Interviewer: The target is bacterial uracil phosphoribosyltransferase, with this sequence: MKNLTIIDHPVIKRDLTILRDRSTENHIFRTTLRRISAVMAFEVTRDLRLRPHPVRTPLEKTQGFALAEDVVIVPVLRAGLGLVDGFLDLLPEARVGHVGLYRNELTLEPVDYYSKFPRSLNRSLVLLLDPMLATGGSGAAAITFLKRKGAKRIRFVTLLAAPEGVRRVTRAHPDVRIFSTVLDRELNEHGYILPGLGDAGDRIFGTD

The starting minibinder is: MPIKLTLEEAEEKVKELLKEGWKSYTQKIGEPLVYDLFKKGEDESLLIIADFEEEEAVLLPFPEEMKYFH

Backbone model:
């Protein structure tokens, strides 16, 4: 997969197994998701630029660093909210935007239901968060919408991805890197990722 | 669709939904953002986002169409 990066780590594999397990209670699911999200954030931001930032320790002055880039975290509502805490744990200075989309039943095109973004998207690294990259419809639409709002550097961060969705997003946005903890086998006839973990939104919010 | 609220209106709406039997899940995101997701039955959900830095809130009804868009 051309634009896909798999975030590979034993801790991620352990936590993904917990998330897949149908017997995992919702509060454990959420805690596990927060932990795995922080590991994902660590890898997704590996190449952030730094600027010099002198500091004084209790003992002496020394050269430190601050992040030289603005980061905007954009969850796709509502399931994307489950990834935000882990990202903010590592990037507390990041601003949070929001995207809510639905499909027009007559045209089959995505419709912007709700959006709110910090100013200056064009100067920020935008981390688009959605735990499930299934058909790729919502992901591709969200990226298109962010580009229309001026975003120039977008990374699409997912927990699970299906080949169908990766191909669709890559075809629509060949300039956008996709990150995932795993590439699962396929979609079923209802658009669910197999082996998957069920409906991420329901498992996050206890609506299953 | 989205309904703009003051923080006070959002707090009152949360109380109202709880009295009406909505189940809730609250998530704090950083210090300025609080998310309250409400569910009643299988198909009704609402999201209230409160931003204590901007001192504003919004209520987002989630139409059924959003459940199937991935």
């Amino acid at each position: 997969m051309k634009n896909l990066t798999i975030i590979d780590h034993p801790v991620i594999k352990r936590d993904l197994t917990i998330l897949r397990d149908r017997s995992t209670e919702n509060h454990i699911f959420r805690t596990t998701l927060r932990r795995i999200s922080a590991v994902m954030a660590f890898e997704v931001t590996r190449d952030l630029r730094l600027r010099p930032h002198p500091v004084r320790t209790p003992l002496e002055k020394t050269q430190g660093f601050a992040l030289a880039e603005d980061v905007v975290i954009v969850p796709v509502l509502r399931a994307g909210l489950g990834l935000v805490d882990g990202f903010l744990d590592l990037l507390p200075e990041a601003r949070v935007g929001h995207v809510g989309l639905y499909r027009n039943e007559l045209t089959l095109e995505p419709v912007d239901y709700y959006s709110k973004f910090p100013r200056s998207l064009n100067r920020s690294l935008v981390l688009l968060l959605d735990p499930m990259l299934a058909t790729g419809g919502s992901g591709a639409a969200a990226i298109t919408f962010l580009k229309r709002k001026g975003a120039k550097r977008i990374r699409f961060v997912t927990l699970l991805a299906a080949p169908e969705g990766v191909r669709r997003v890559t075809r629509a946005h060949p300039d956008v890197r996709i990150f995932s903890t795993v590439l699962d086998r396929e979609l079923n006839e209802h658009g669910y990722i197999l082996p998957g973990l069920g409906d991420a939104g329901d498992r996050i919010f206890g609506t299953d | 669709m989205p309904i703009k609220l003051t923080l006070e209106e959002a707090e009152e709406k949360v109380k109202e939904l709880l009295k009406e039997g909505w189940k809730s899940y609250t998530q704090k995101i950083g210090e300025p953002l609080v998310y309250d997701l409400f569910k009643k039955g299988e198909d009704e959900s609402l999201l209230i986002i409160a931003d204590f830095e901007e001192e504003e809130a919004v209520l987002l009804p989630f139409p059924e169409e959003m459940k199937y868009f991935h």

All structures and binding outcomes here come from computer prediction rather than measurement.

What does the binder mutation Asp36→His do?

Designer: Asp36 sits in strand 3 and has no lasting contact with the target. The mutation is expected to help, so this mutant becomes the parent. His36 makes no lasting contact in this model either, which leaves the gain unexplained.

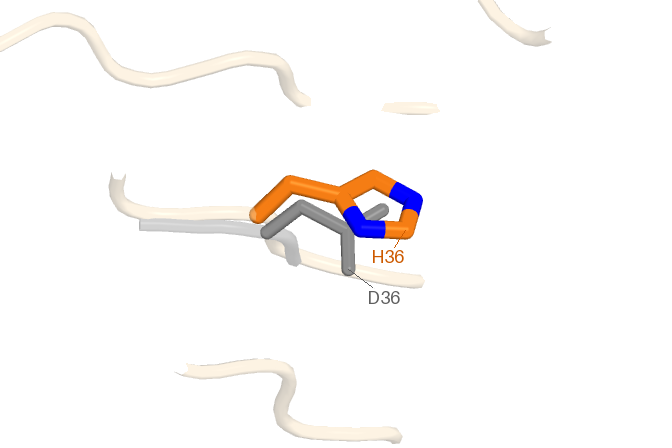
Asp36→His, with the old side chain gray and the new one orange; target residues, blue in close-ups, are too distant to appear here. In every panel, a dashed line is a polar contact in that particular model; the description keeps to bonds found in a majority of the models.

Interviewer: What about Glu65→Met/Phe69→Ile/His70→Tyr?

Designer: Glu65, in helix 2, lies against target Tyr102. In the binder's tail, Phe69 nestles among target residues including Leu101, Arg103 and Pro110, while His70 hydrogen-bonds through its backbone to target Gly136 and Ser138. Predicted affinity falls sharply, and the parent stays. The mutant cannot be placed reliably on the target. Disturbing the tail may be responsible, but no mutation can be singled out.

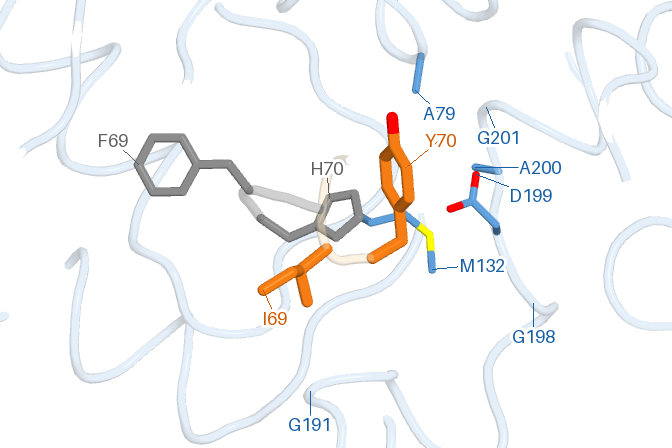
Phe69→Ile/His70→Tyr overlaid on the parent's pose, with target residues including Met132, Gly191 and Asp199.

Interviewer: How does Gly30→Lys fare?

Designer: Gly30 is in a loop that grazes target Asp85 and Leu88. The mutation is predicted to destabilize the complex severely and is dropped. No dependable binding arrangement emerges, so there are no new contacts to explain why.

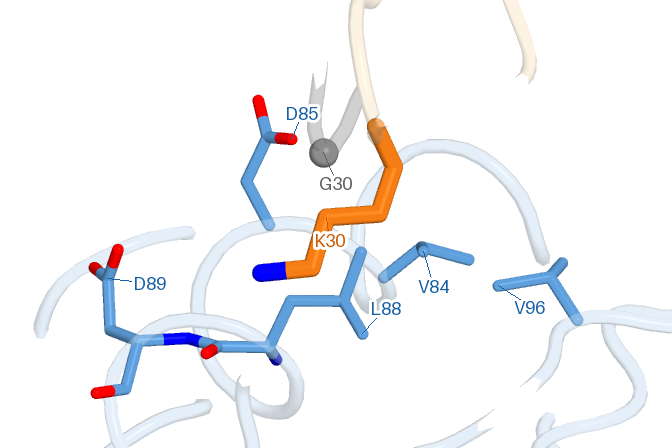
Gly30→Lys overlaid on the parent's pose, near target Val84, Asp85, Leu88, Asp89 and Val96.

Interviewer: And Gly30→Lys/Ser45→Ala/Pro61→Ile?

Designer: Besides the same glycine, this changes Ser45 in strand 4, which has no regular target partner, and Pro61 in strand 5, whose backbone hydrogen-bonds to target Tyr113. Predicted affinity rises, and all three mutations are carried forward.

Lys30 rests against target Leu88 and hydrogen-bonds to the backbone of target Pro92, while Ile61 keeps the bond to Tyr113. Binder Glu44 gains a salt bridge to target Arg78, and binder Leu46 meets target Leu77 and Leu81, though binder Ile29, Leu47 and Ile49 lose some packing. Since the lysine alone is expected to hurt, it seems to need one or both companions.

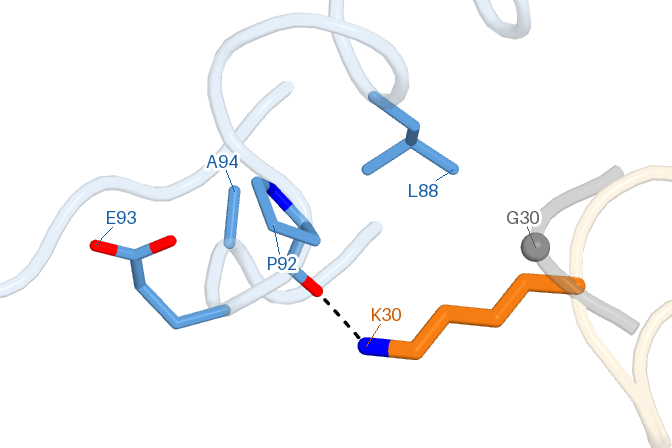
Gly30→Lys with target Leu88, Pro92, Glu93 and Ala94.

Interviewer: What happens with Phe38→Ala?

Designer: Phe38, in strand 3, does not consistently touch the target. Predicted affinity is much lower, so the parent is kept. The binder shifts, recovering some earlier contacts but losing the Glu44 salt bridge and the Leu46 packing. The ring may support this parent's pose indirectly.

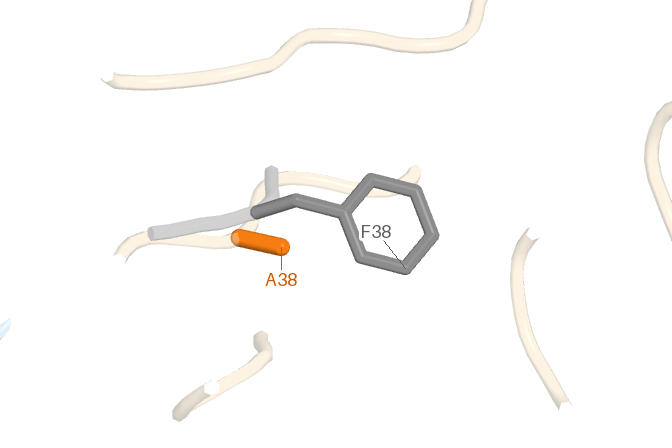
Phe38→Ala, with no target residue near enough to show.

Interviewer: How about Asp51→Glu/Phe69→Trp/His70→Leu?

Designer: Asp51, in strand 4, has no stable target contact. Phe69 occupies its pocket, and His70 bonds to the target's Gly136 and Ser138. This combination is expected to hurt and is set aside. Trp69 reaches only target Leu101 and Tyr102, and Leu70 merely brushes target Arg78. The likely cost is a loosened tail with nothing gained in exchange, though the mutations' effects cannot be separated.

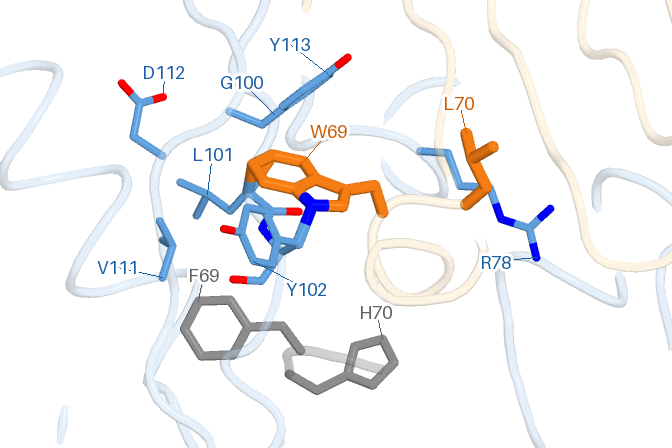
Phe69→Trp/His70→Leu, with the parent overlaid on the new pose, near target residues including Arg78, Leu101 and Tyr102.

Interviewer: What does Glu44→Phe do?

Designer: Glu44, in strand 4, forms the salt bridge with target Arg78, although it also lies near the like charge of target Asp202. Predicted affinity falls steeply, and the parent stands. Phe44 lies against Arg78, and binder Ile29 picks up target Leu88. With no new charge pair elsewhere, this packing is probably a poor substitute for the salt bridge.

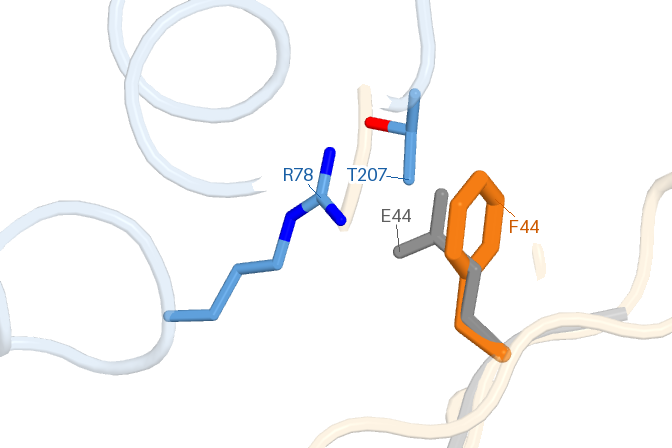
Glu44→Phe with target Arg78 and Thr207.

Interviewer: What comes of Tyr35→Gln/Ile61→Phe/Phe62→Tyr?

Designer: Tyr35, in strand 3, touches target Leu81 and hydrogen-bonds to target His98. In strand 5, Ile61 holds the backbone bond to target Tyr113, and Phe62 leans on target Arg78. The mutations are predicted to destabilize the complex greatly and are not kept. The model finds no convincing placement. Losing the Tyr35 ring could matter, but so could the extra bulk in strand 5.

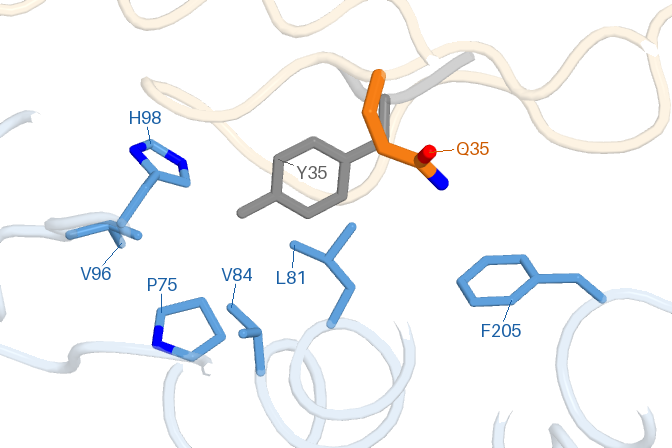
Tyr35→Gln with target residues including Leu81, Val84, Val96 and His98.

Interviewer: And Glu44→Trp?

Designer: This again replaces the glutamate paired with target Arg78. It is expected to hurt badly, and the parent remains. The binder's position becomes uncertain. Uncompensated loss of the salt bridge is a plausible cause, and the large indole may also be hard to accommodate.

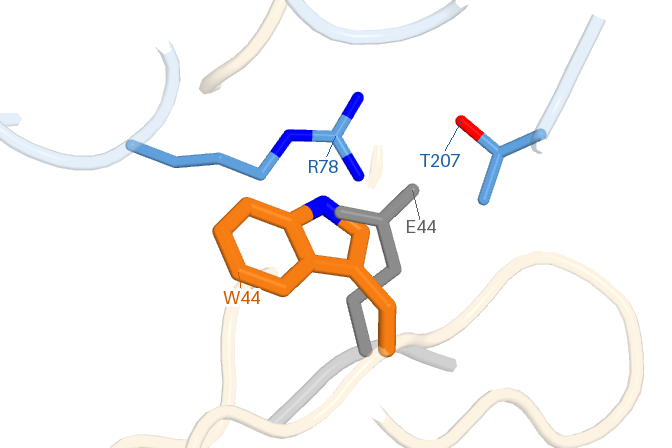
Glu44→Trp with target Arg78 and Thr207.

Interviewer: What is the prediction for Leu37→Gln/Phe52→Asp/Leu60→Val?

Designer: Leu37, in strand 3, contacts target Arg78 and Phe205. Phe52, in a loop, covers target Val96 and Pro118, and Leu60, in strand 5, meets target Tyr113 and Tyr114. Predicted affinity is far lower, so the mutant is discarded. It has no trustworthy pose. Making two hydrophobic side chains polar and shortening another probably removes too much packing, but their individual shares are unknown.

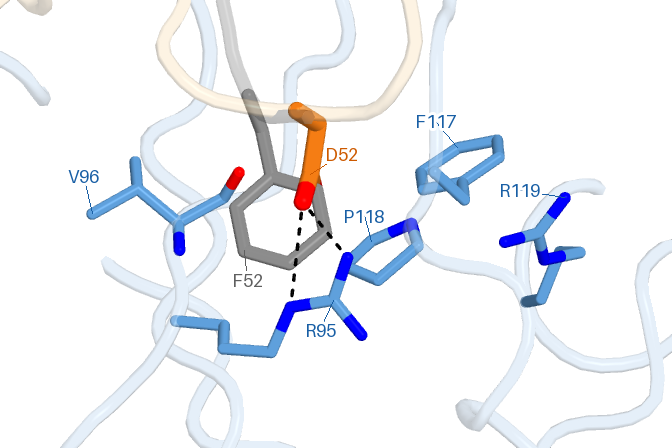
Phe52→Asp with target Arg95, Val96, Phe117, Pro118 and Arg119.

Interviewer: How does Met66→Asp turn out?

Designer: Met66 extends from helix 2 to target Leu77, Gly100, Tyr102 and Tyr113. Predicted affinity falls a long way, and methionine is retained. Asp66 makes no sustained contact. Target Tyr113 gains binder Phe62, but loses binder Pro2 and Leu60 as well as its bond to Ile61. A short, charged side chain is costly to remove from water, so it likely suits this hydrophobic, aromatic patch much less than flexible methionine does.

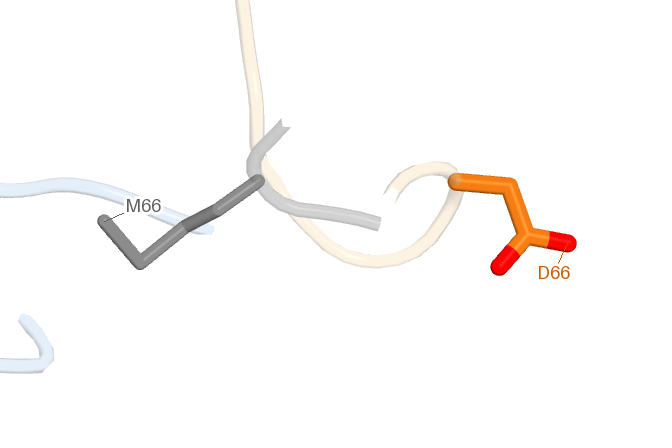
Met66→Asp, with the parent overlaid on the new pose and no target residue close enough to show.

Interviewer: What about Lys30→Thr/Ile48→Gln/Phe62→Asp?

Designer: Lys30 engages target Leu88 and Pro92, Ile48 in strand 4 touches target His98, and Phe62 rests on target Arg78. The set is expected to hurt severely, leaving the parent in place. No reliable complex is modelled. Each mutation reduces the nonpolar surface available for packing, which may explain the result, and offering an acid to Arg78 does not rescue the combination.

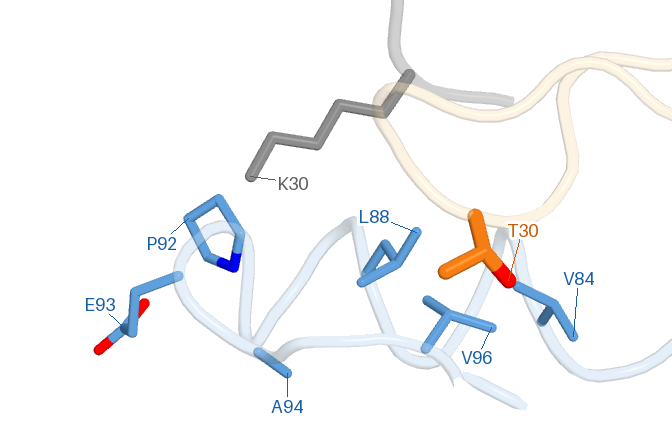
Lys30→Thr overlaid on the parent's pose, with target residues including Leu88, Pro92 and Ala94.

Interviewer: And Gln27→Met/Phe62→Trp/Phe69→Lys?

Designer: Gln27, in strand 2, hydrogen-bonds to target Asp85. Phe62 meets target Arg78, and Phe69 fills the pocket around target Leu101 and Pro110. Predicted affinity is about the same, so the parent is kept.

Lys69 leaves the pocket and only skims target Tyr192. Trp62, however, spreads across target Arg78, Tyr102 and Tyr113 and hydrogen-bonds to the backbone of target Leu101. Met27 touches target Leu81, and binder Lys39 pairs with target Asp202. These gains may offset the vacated pocket.

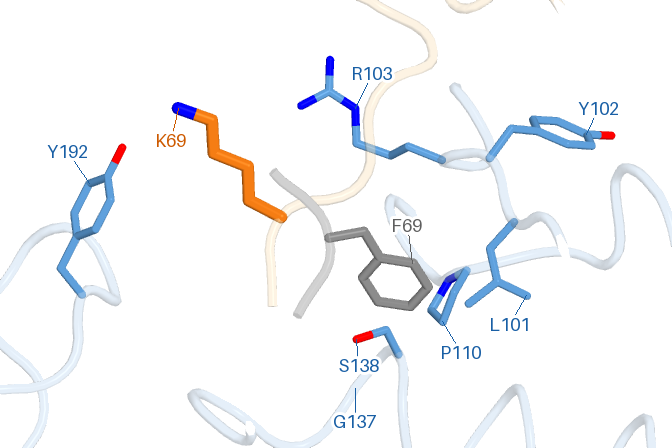
Phe69→Lys with target residues including Leu101, Arg103, Pro110 and Tyr192.

Interviewer: What happens with Pro32→Glu/Phe38→Ala/Glu44→Phe?

Designer: Pro32 and Phe38, both in strand 3, lack persistent target contacts, while Glu44 pairs with target Arg78. Together the mutations are predicted to stabilize the complex greatly, and this mutant becomes the parent.

The binder settles into a different pose. Glu32 hydrogen-bonds to target His98 and forms a salt bridge with target Lys116, Ala38 touches target Thr207, and Phe44 has no regular partner. Binder Ile29 gains target Val84 and Val96, while binder Leu33 and Tyr35 give up contacts. Phe38→Ala and Glu44→Phe are each expected to hurt badly alone, so Glu32 may anchor an arrangement that accommodates them. No mutant isolates it, however, and the gain belongs to the combination.

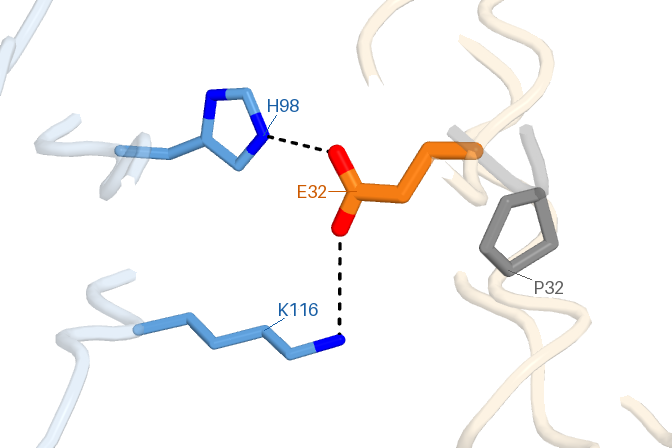
Pro32→Glu, with the parent overlaid on the new pose, beside target His98 and Lys116.

Interviewer: What does Leu37→Phe do?

Designer: In this parent, Leu37 in strand 3 no longer has a consistent target contact. Predicted affinity is essentially unchanged, and the mutation is not adopted. Binder Ile49 gains contact with target His98, but Phe37 itself stays off the target, which probably explains why the larger side chain matters little.

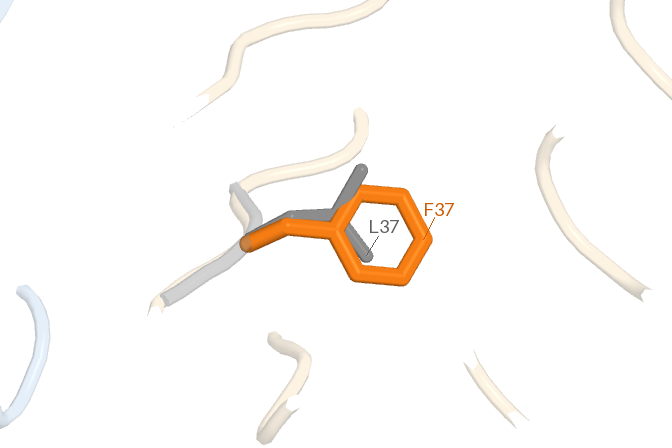
Leu37→Phe, with no target residue near enough to show.

Interviewer: Which design comes out best overall?

Designer: It carries Gly30→Lys/Pro32→Glu/Asp36→His/Phe38→Ala/Glu44→Phe/Ser45→Ala/Pro61→Ile. Its predicted affinity is far higher than the starting design's, and its interface is modelled with confidence.

Its sequence is: MPIKLTLEEAEEKVKELLKEGWKSYTQKIKEELVYHLAKKGEDFALLIIADFEEEEAVLLIFPEEMKYFH

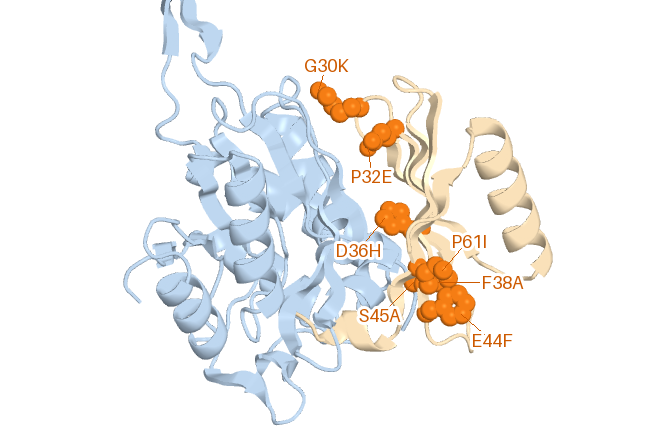
The whole final complex, with the target pale blue, the binder pale orange and side chains that differ from the start as orange spheres.

Interviewer: So what does this target want from a binder?

Designer: The predictions favor nonpolar cover for target Tyr113 and Tyr114, supplied by binder Pro2, Val58, Leu60, Phe62 and Met66, with a backbone hydrogen bond from position 61. They also favor aliphatic side chains at binder 29 and 47, the first against target Val84 and Val96, the second against target Leu77 and Leu81. The rings of binder Tyr25 and His36 meet target Phe205.

Polar partners complete the fit. Binder Glu32, Asp51 and Glu56 offer acids to target Lys116, binder Lys67 pairs with target Asp202, and binder Gln27 and Lys30 hydrogen-bond to the target's backbone. In the tail, Phe69 fills the pocket by target Leu101 and Pro110, while the His70 backbone bonds along target Ala134 to Gly136.

The predictions argue against aspartate at binder 66, against stripping several hydrophobic contacts at once, and against giving up the tail's contacts or a salt bridge without compensation. At binder positions 30, 38 and 44, they favor judging mutations in combination, because a side chain expected to hurt alone can belong to a better design when other positions change with it.